Q: The target is a TetR family transcriptional regulator from Geodermatophilaceae.

Target sequence: MTEPHDHRARRRQATHRRIYTTAMRLFTEHGYDAVTVGHIAAASKVSVPTFYDHFPSKEHIVLPMPEPGEVQQALAAQPEGLSIAERMRVGILAWLGSFQGPDRDELLERWRIVVTTPGLRTRAATFERATAEMVLDVVQPDDRAVVPDVVVNASLSAYTQILVRWAEGEGKVPLEDVAEQVLAALRQL

Starting minibinder: SERLTSEDRHFLFFAIVANPKNTRLFERLVDEAIEASGDDSSEGRSLAIAEASRLVVREVRRRLA

Computed backbone of the complex, before any changes:
């Protein structure tokens, strides 16, 4: 007998992928601003409330955010070791490099949408600040001097520039080379 | 080569940033993958990073399970 939880989890994941894939197709065909949540939900054969169960907003399809809290608690910080600047650099490189093959193609298409949609570039800064708050909660539960928050915010701004430059260049320069150029500039701080 | 979910990638990033042991683990795994392949070009480094990323996610999750 198959357990109900295994079936539910598989169905949820399949629905999540269907919504994502449908949205990306519609964005590519019609332009991001022309596509509504209602259009995506209808084309995905889900209700609008079901859409929101998977994505907080239309922009979260192209600018995903991690869930807060659970990751922080599972990854208890160690006070000694590499500087936060080095850990941010390595973390960004690991994250970018984890996109390979079809996943890298999808990342490029998402950032092509971001760079060609006037409002999404502005929204990226909001996502940077939210991510920075999550990082600072994990690394420094207590309030710290200005240096850690400056380093984290600067690193996340550099991350956005890597992807913007890569997408504006249509992916012709390898993502790793663009990342090296941008992060090398940041290391002089 | 297993495909990482968005959740896996976010976990990877925070695991590396939050804990220097994971930062060092990732860097060691990249170096080992490059040594094993003998390819330190941009493409070889990209593949090494991808392998290290999968291994860090698996290892850190295994420790926490």
């Amino acid at each position: 007998m198959t357990e109900p939880h295994d079936h539910r989890a598989r169905r949820r994941q399949a629905t999540h992928r269907r919504i994502y894939t449908t949205a990306m197709r519609l964005f590519t065909e019609h332009g991001y601003d022309a596509v509504t949540v209602g259009h995506i939900a209808a084309a995905s054969k889900v209700s609008v409330p079901t859409f929101y169960d998977h994505f907080p907003s239309k922009e979260h399809i192209v600018l995903p955010m991690p869930e807060p809290g659970e990751v922080q608690q599972a990854l208890a910080a160690q006070p000694e070791g590499l500087s936060i600047a080095e850990r941010m650099r390595v973390g960004i490189l690991a994250w970018l490099g984890s996109f390979q093959g079809p996943d890298r193609d999808e990342l490029l298409e998402r950032w092509r949408i971001v760079v060609t949609t006037p409002g999404l570039r502005t929204r990226a800064a909001t996502f940077e600040r939210a991510t920075a708050e999550m990082v600072l909660d994990v690394v420094q539960p207590d309030d710290r001097a200005v240096v850690p928050d400056v380093v984290v915010n600067a690193s996340l701004s550099a991350y956005t520039q890597i992807l913007v430059r890569w997408a504006e260049g249509e992916g012709k320069v390898p993502l790793e080379d663009v990342a090296e150029q941008v992060l090398a500039a940041l290391r002089q701080l | 080569s297993e495909r990482l979910t968005s959740e896996d990638r976010h976990f990877l990033f925070f695991a590396i940033v939050a804990n220097p042991k994971n930062t060092r683990l990732f860097e060691r795994l990249v170096d080992e993958a490059i040594e094993a392949s003998g390819d330190d070009s941009s493409e070889g480094r990209s593949l090494a990073i991808a392998e290290a990323s999968r291994l860090v996610v698996r290892e850190v999750r295994r420790r926490l399970a």

A: All structures and outcomes here are computed predictions, untested by experiment.

Q: The first step edits the binder's first helix: R to A at position 9 and H to Y at position 10. R9 lies against target W95 and F99, hydrogen-bonds to S98 and forms a salt bridge with D103. H10 meets target P64 and P66. Does predicted affinity rise or fall?

A: It falls sharply, and no reliable complex emerges. Alanine has neither arginine's reach nor its charge, a plausible cause, though the tyrosine may contribute.

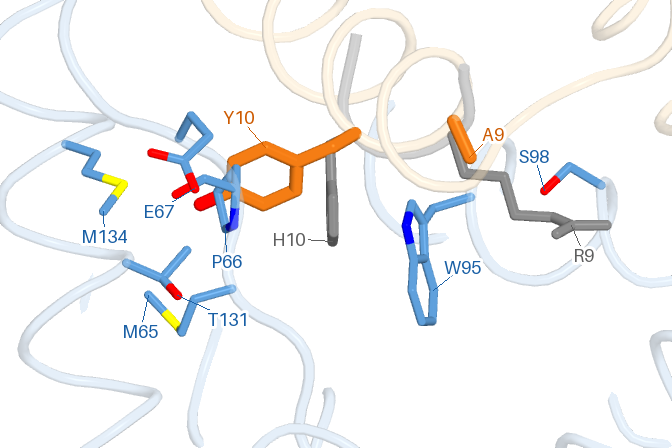
R to A at position 9 and H to Y at position 10, overlaid on the earlier pose near target P66, W95 and S98, with old side chains gray, new ones orange and target residues blue. The close-ups each come from a single predicted structure, whose polar contacts are dashed; the description keeps to bonds found in a majority of the models.

Q: Next come L to H at position 4, in a loop grazing target S98 and D103, and S to H at position 53, in the third helix. S53 touches target S98 and hydrogen-bonds to the backbone of A94. How well should this bind?

A: Probably less well than the incumbent, still the starting design. H4 gains a hydrogen bond to the target's S98 backbone, but H53 loses the bond to A94, and binder L12 also leaves A94. A ring may fit poorly where a small hydroxyl sat.

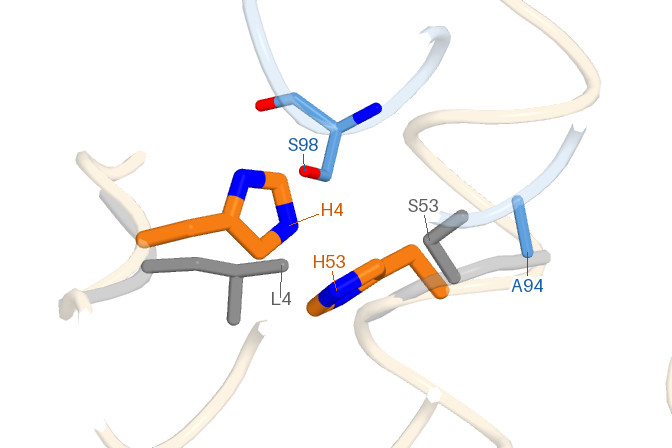
L to H at position 4 and S to H at position 53, with target A94 and S98.

Q: Do R to M at position 9, the partner of target D103, and P to A at position 20 damage the modelled interface? P20 sits in the second helix against target E80 and R87.

A: Yes, binding likely suffers badly, and the binder cannot be placed with confidence. Methionine is long but cannot form the salt bridge, and alanine lacks proline's rigidity. Either could matter.

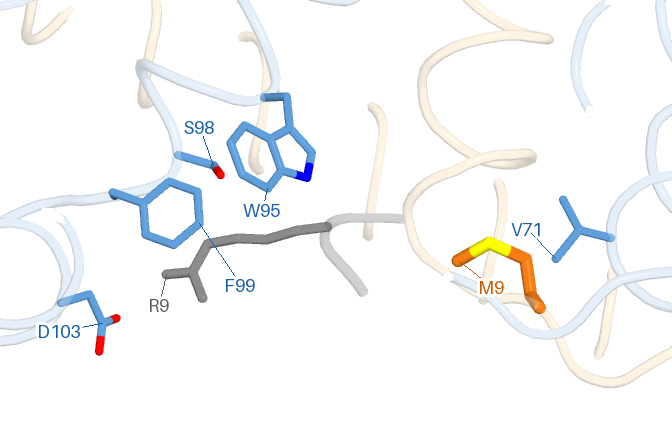
R to M at position 9, overlaid on the earlier pose near target W95, S98, F99 and D103.

Q: Take E to P at position 7, which has no stable target contact, and I to Y at position 49, which touches target G97 from the third helix. Is that a predicted improvement or a regression?

A: An improvement, and both edits enter the incumbent. P7 still has no consistent partner, while Y49 reaches target L93 and binder R45 gains a salt bridge with target E180. The larger ring may cover more nonpolar surface, though the proline's share is unknown.

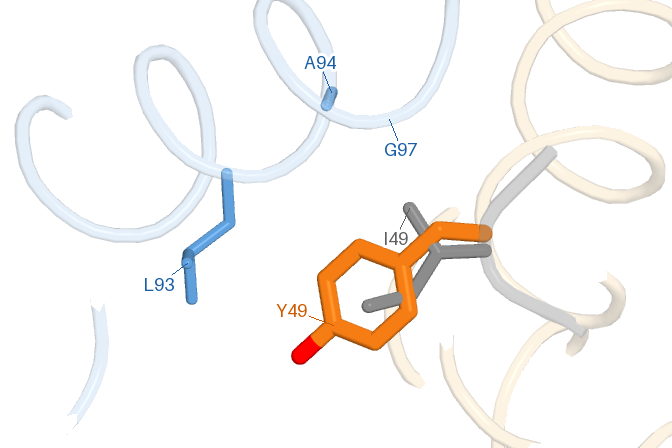
I to Y at position 49, with target L93, A94 and G97.

Q: Now F to R at position 14 and I to K at position 16. F14 nestles among target P66, V71, M134 and V135, and I16 covers V90 and G91. Is affinity expected to grow or shrink?

A: It is expected to shrink greatly, with no dependable binding geometry. Both edits put charge against nonpolar surface, where shedding water probably goes unrewarded.

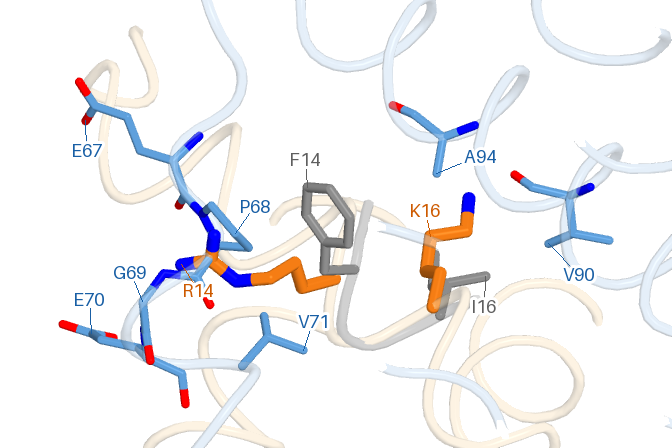
F to R at position 14 and I to K at position 16, overlaid on the earlier pose near target E70, V71, V90 and A94.

Q: P20 now contacts target Q78, E80, L82 and R87, while binder S42 touches target P174 and hydrogen-bonds to D177. After P to Y at position 20 and S to P at position 42, what binding is predicted?

A: Probably far weaker than before, and no convincing complex forms. Tyrosine may be too bulky here, and proline removes the hydroxyl available to D177.

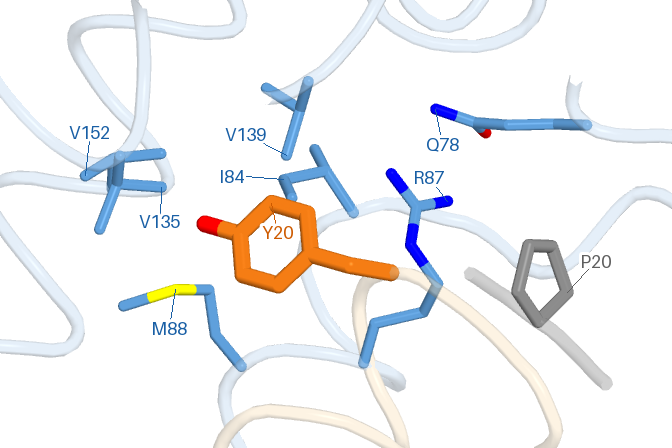
P to Y at position 20, overlaid on the earlier pose near target Q78, R87 and M88.

Q: Would F to Y at positions 11 and 26 harm the interface? F11 only brushes target E70, and F26 rests on V90 and A94.

A: Yes, binding is predicted to suffer. Y11 skims target E70 and Q73, and Y26 keeps the same partners. A hydroxyl may be unwelcome on that nonpolar patch, but the contacts do not settle it.

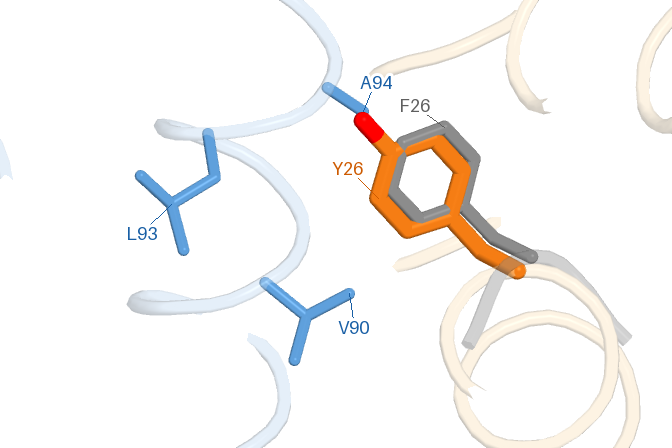
F to Y at position 26, with target V90, L93 and A94.

Q: Consider A to S at position 15, currently without a lasting contact, and F to W at position 26, over target V90 and A94. Is the variant modelled as better or worse?

A: Better, so both edits are carried forward. W26 adds target L93, S15 grazes A74, and binder R61 gains a hydrogen bond to target Q73. Tryptophan's broad face plausibly covers the patch more fully, although the two edits are not separated.

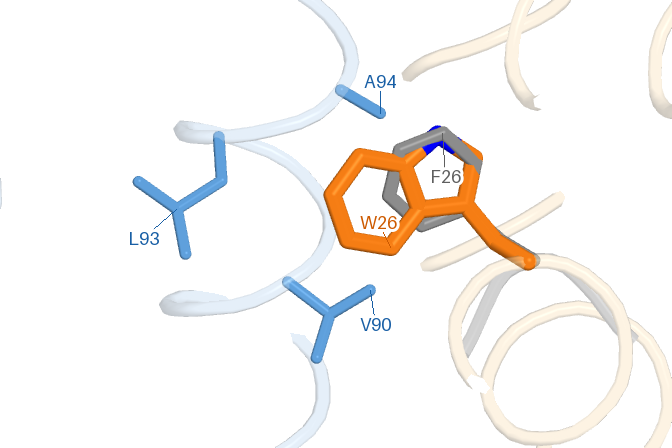
F to W at position 26, with target V90, L93 and A94.

Q: In the second helix, R24 touches target L82 and E27 touches V90. Do R to V at position 24 and E to L at position 27 gain or lose affinity?

A: Neither; predicted affinity is about the same, and the incumbent stays. Both new residues keep the old partners. These contacts seem to tolerate nonpolar side chains, unless opposing effects cancel.

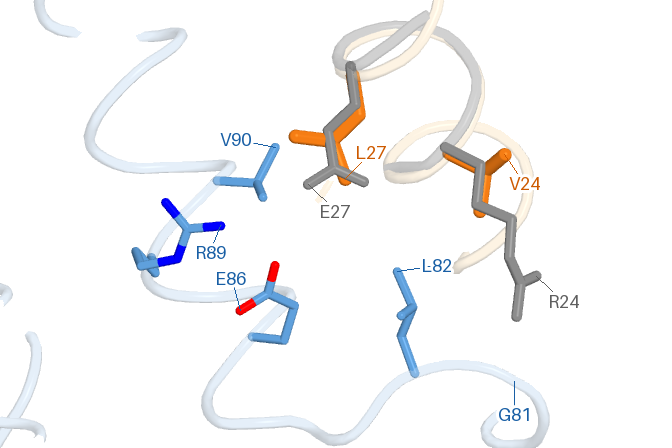
R to V at position 24 and E to L at position 27, with target L82, E86, R89 and V90.

Q: How well should the binder do after R to V at position 9, in the network around target S98 and D103, and P to N at position 20, beside target R87?

A: Probably less well than before. V9 retains target W95 and F99 but loses the hydrogen bonds and salt bridge. N20 leaves R87 and bonds to the target backbone at P79 and E80, while binder S42 and R61 lose their hydrogen bonds. Nonpolar contact alone seems a poor substitute for arginine, though position 9 never changes by itself.

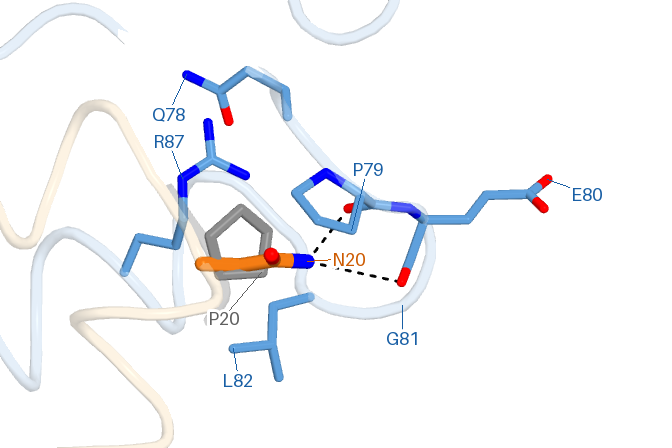
P to N at position 20, with target P79, E80, L82 and R87.

Q: Does F to K at positions 11 and 13 hurt the interface? F11 contacts target Q73, and F13 sits among M88, G91, I92, W95 and V135.

A: Yes, binding likely suffers severely, and the prediction offers no trustworthy arrangement. The stronger suspect is K13, which would bury a charge in a hydrophobic pocket.

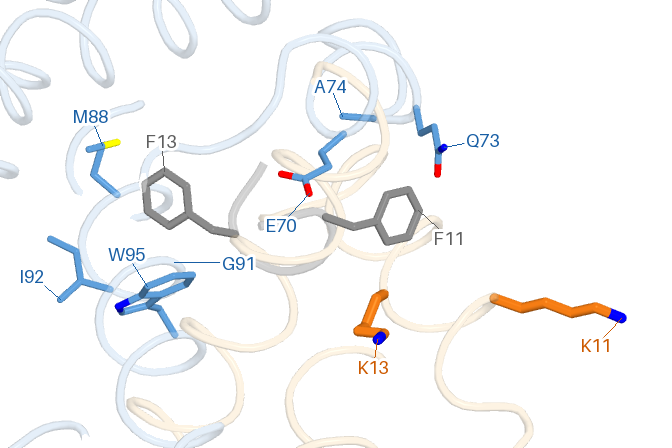
F to K at positions 11 and 13, overlaid on the earlier pose near target Q73, M88, I92 and W95.

Q: What of F to H at position 11, beside target Q73, with T to N at position 23, which meets L82, R87 and V90? Is that an advance or a setback?

A: A large predicted setback. H11 keeps target Q73 and N23 keeps L82 and V90, but both N23 and binder P20 lose R87, and binder R61 loses its bond to Q73. Threonine's branched, partly nonpolar shape may seat the second helix better than an amide does.

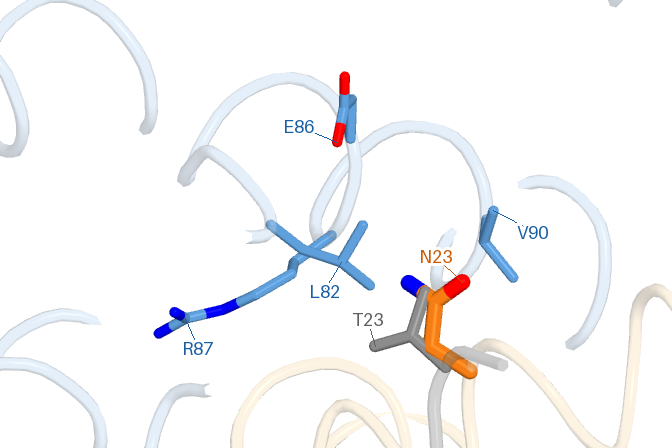
T to N at position 23, with target L82, R87 and V90.

Q: Then there are I to V at position 16, over target V90 and G91, and P to V at position 20, against R87. Which way does computed affinity move?

A: Far down, leaving the binder's placement uncertain. The shorter V16 may leave a gap. Alternatively, proline's compact ring may matter, since every variant replacing P20 fares worse, albeit always with a second edit.

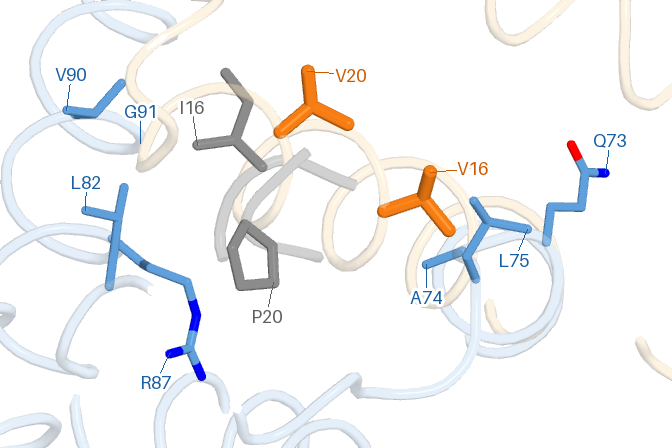
I to V at position 16 and P to V at position 20, overlaid on the earlier pose near target L82, R87, V90 and G91.

Q: H10 now touches target P66 and W95 and hydrogen-bonds to E70, while F14 occupies the site lined by P66, V71, M134 and V135. After H to N at position 10 and F to L at position 14, how is binding expected to look?

A: Probably much weaker. The binder shifts, N10 holds no steady contact, and L14 merely skims target L75. Binder R9 also loses some contact with target D103. The two rings may together fix the first helix in place.

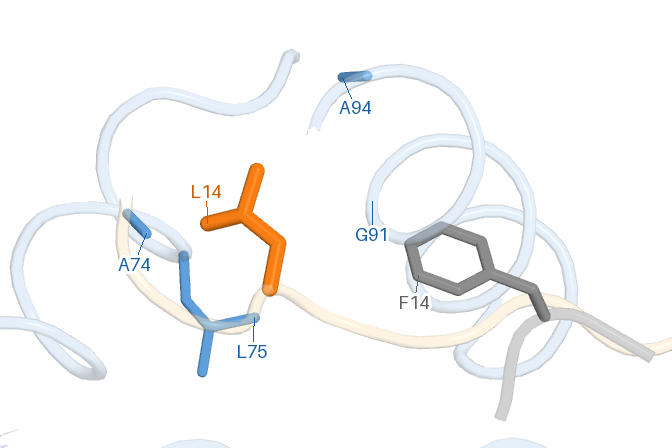
F to L at position 14, with the old binder overlaid on the new pose near target A74, L75, G91 and A94.

Q: Is the interface damaged by L to F at position 12, on target A94, and L to E at position 64, lightly touching Q73 from the third helix?

A: Yes, predicted binding suffers greatly. F12 adds target S98, E64 still grazes Q73, and binder R3 gains a salt bridge with target E106. However, binder F13 loses target M88 and V135, and R61 loses its bond to Q73. The bulkier F12 may lever its neighbour partly out of the pocket.

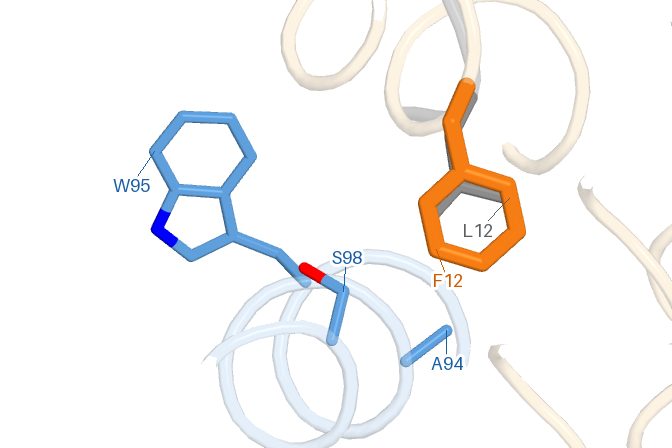
L to F at position 12, with target A94, W95 and S98.

Q: Are R to E at position 24, against target L82, and E to L at position 27, against V90, an improvement or a regression?

A: A predicted improvement, and both join the incumbent. The partners stay the same. The earlier V24 variant also carried L27 and only drew level, so glutamate at 24 makes the difference between them. The contacts do not explain why, though a better charge balance is possible.

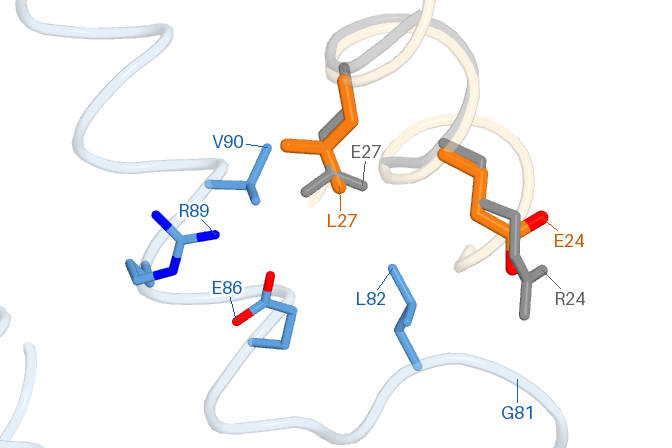
R to E at position 24 and E to L at position 27, with target L82, E86, R89 and V90.

Q: Do F to L at position 14, among target P66, V71, M134 and V135, and L to N at position 64, now against L75, raise or lower predicted affinity?

A: They lower it greatly, and no credible complex results. Both L14 variants do badly, suggesting leucine cannot fill phenylalanine's space, although the polar N64 may add to the loss.

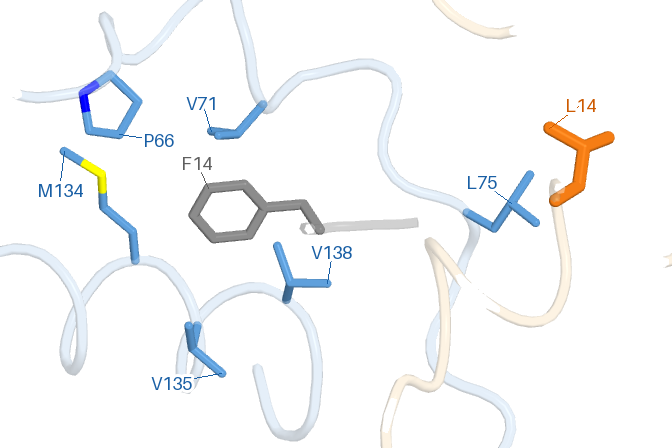
F to L at position 14, overlaid on the earlier pose near target P66, V71, M134 and V135.

Q: Which design is best overall?

A: The incumbent carrying P7, S15, E24, W26, L27 and Y49. It has a confidently modelled interface and is predicted to bind far better than the start.

Final sequence: SERLTSPDRHFLFFSIVANPKNTELWLRLVDEAIEASGDDSSEGRSLAYAEASRLVVREVRRRLA

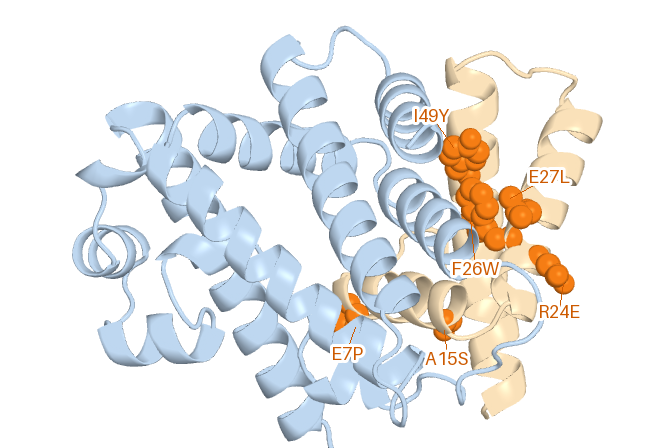
The final complex, with the target pale blue, the binder pale orange and side chains that differ from the start as orange spheres.

Q: What does this target want from a binder?

A: With the caution that edits come in pairs, the predictions favor a hydrophobic first helix: phenylalanine at 13 against target M88, W95 and V135, phenylalanine at 14 against P66, V71 and M134, and aliphatic L12 and I16 over A94 and V90. Beside these, they favor arginine at 9 for target S98 and D103, and histidine at 10 for E70.

In the second helix, they favor compact P20 and T23 by target R87, glutamate at 24, and tryptophan at 26 over V90, L93 and A94. In the third, Y49 reaches target L93 and E180, R45 pairs with D177 and E180, and serines at 42, 46 and 53 supply hydrogen bonds.

They disfavor charge in the nonpolar sites, smaller side chains at 14 or 16, extra bulk at 12 or 53, and replacing R9 or P20.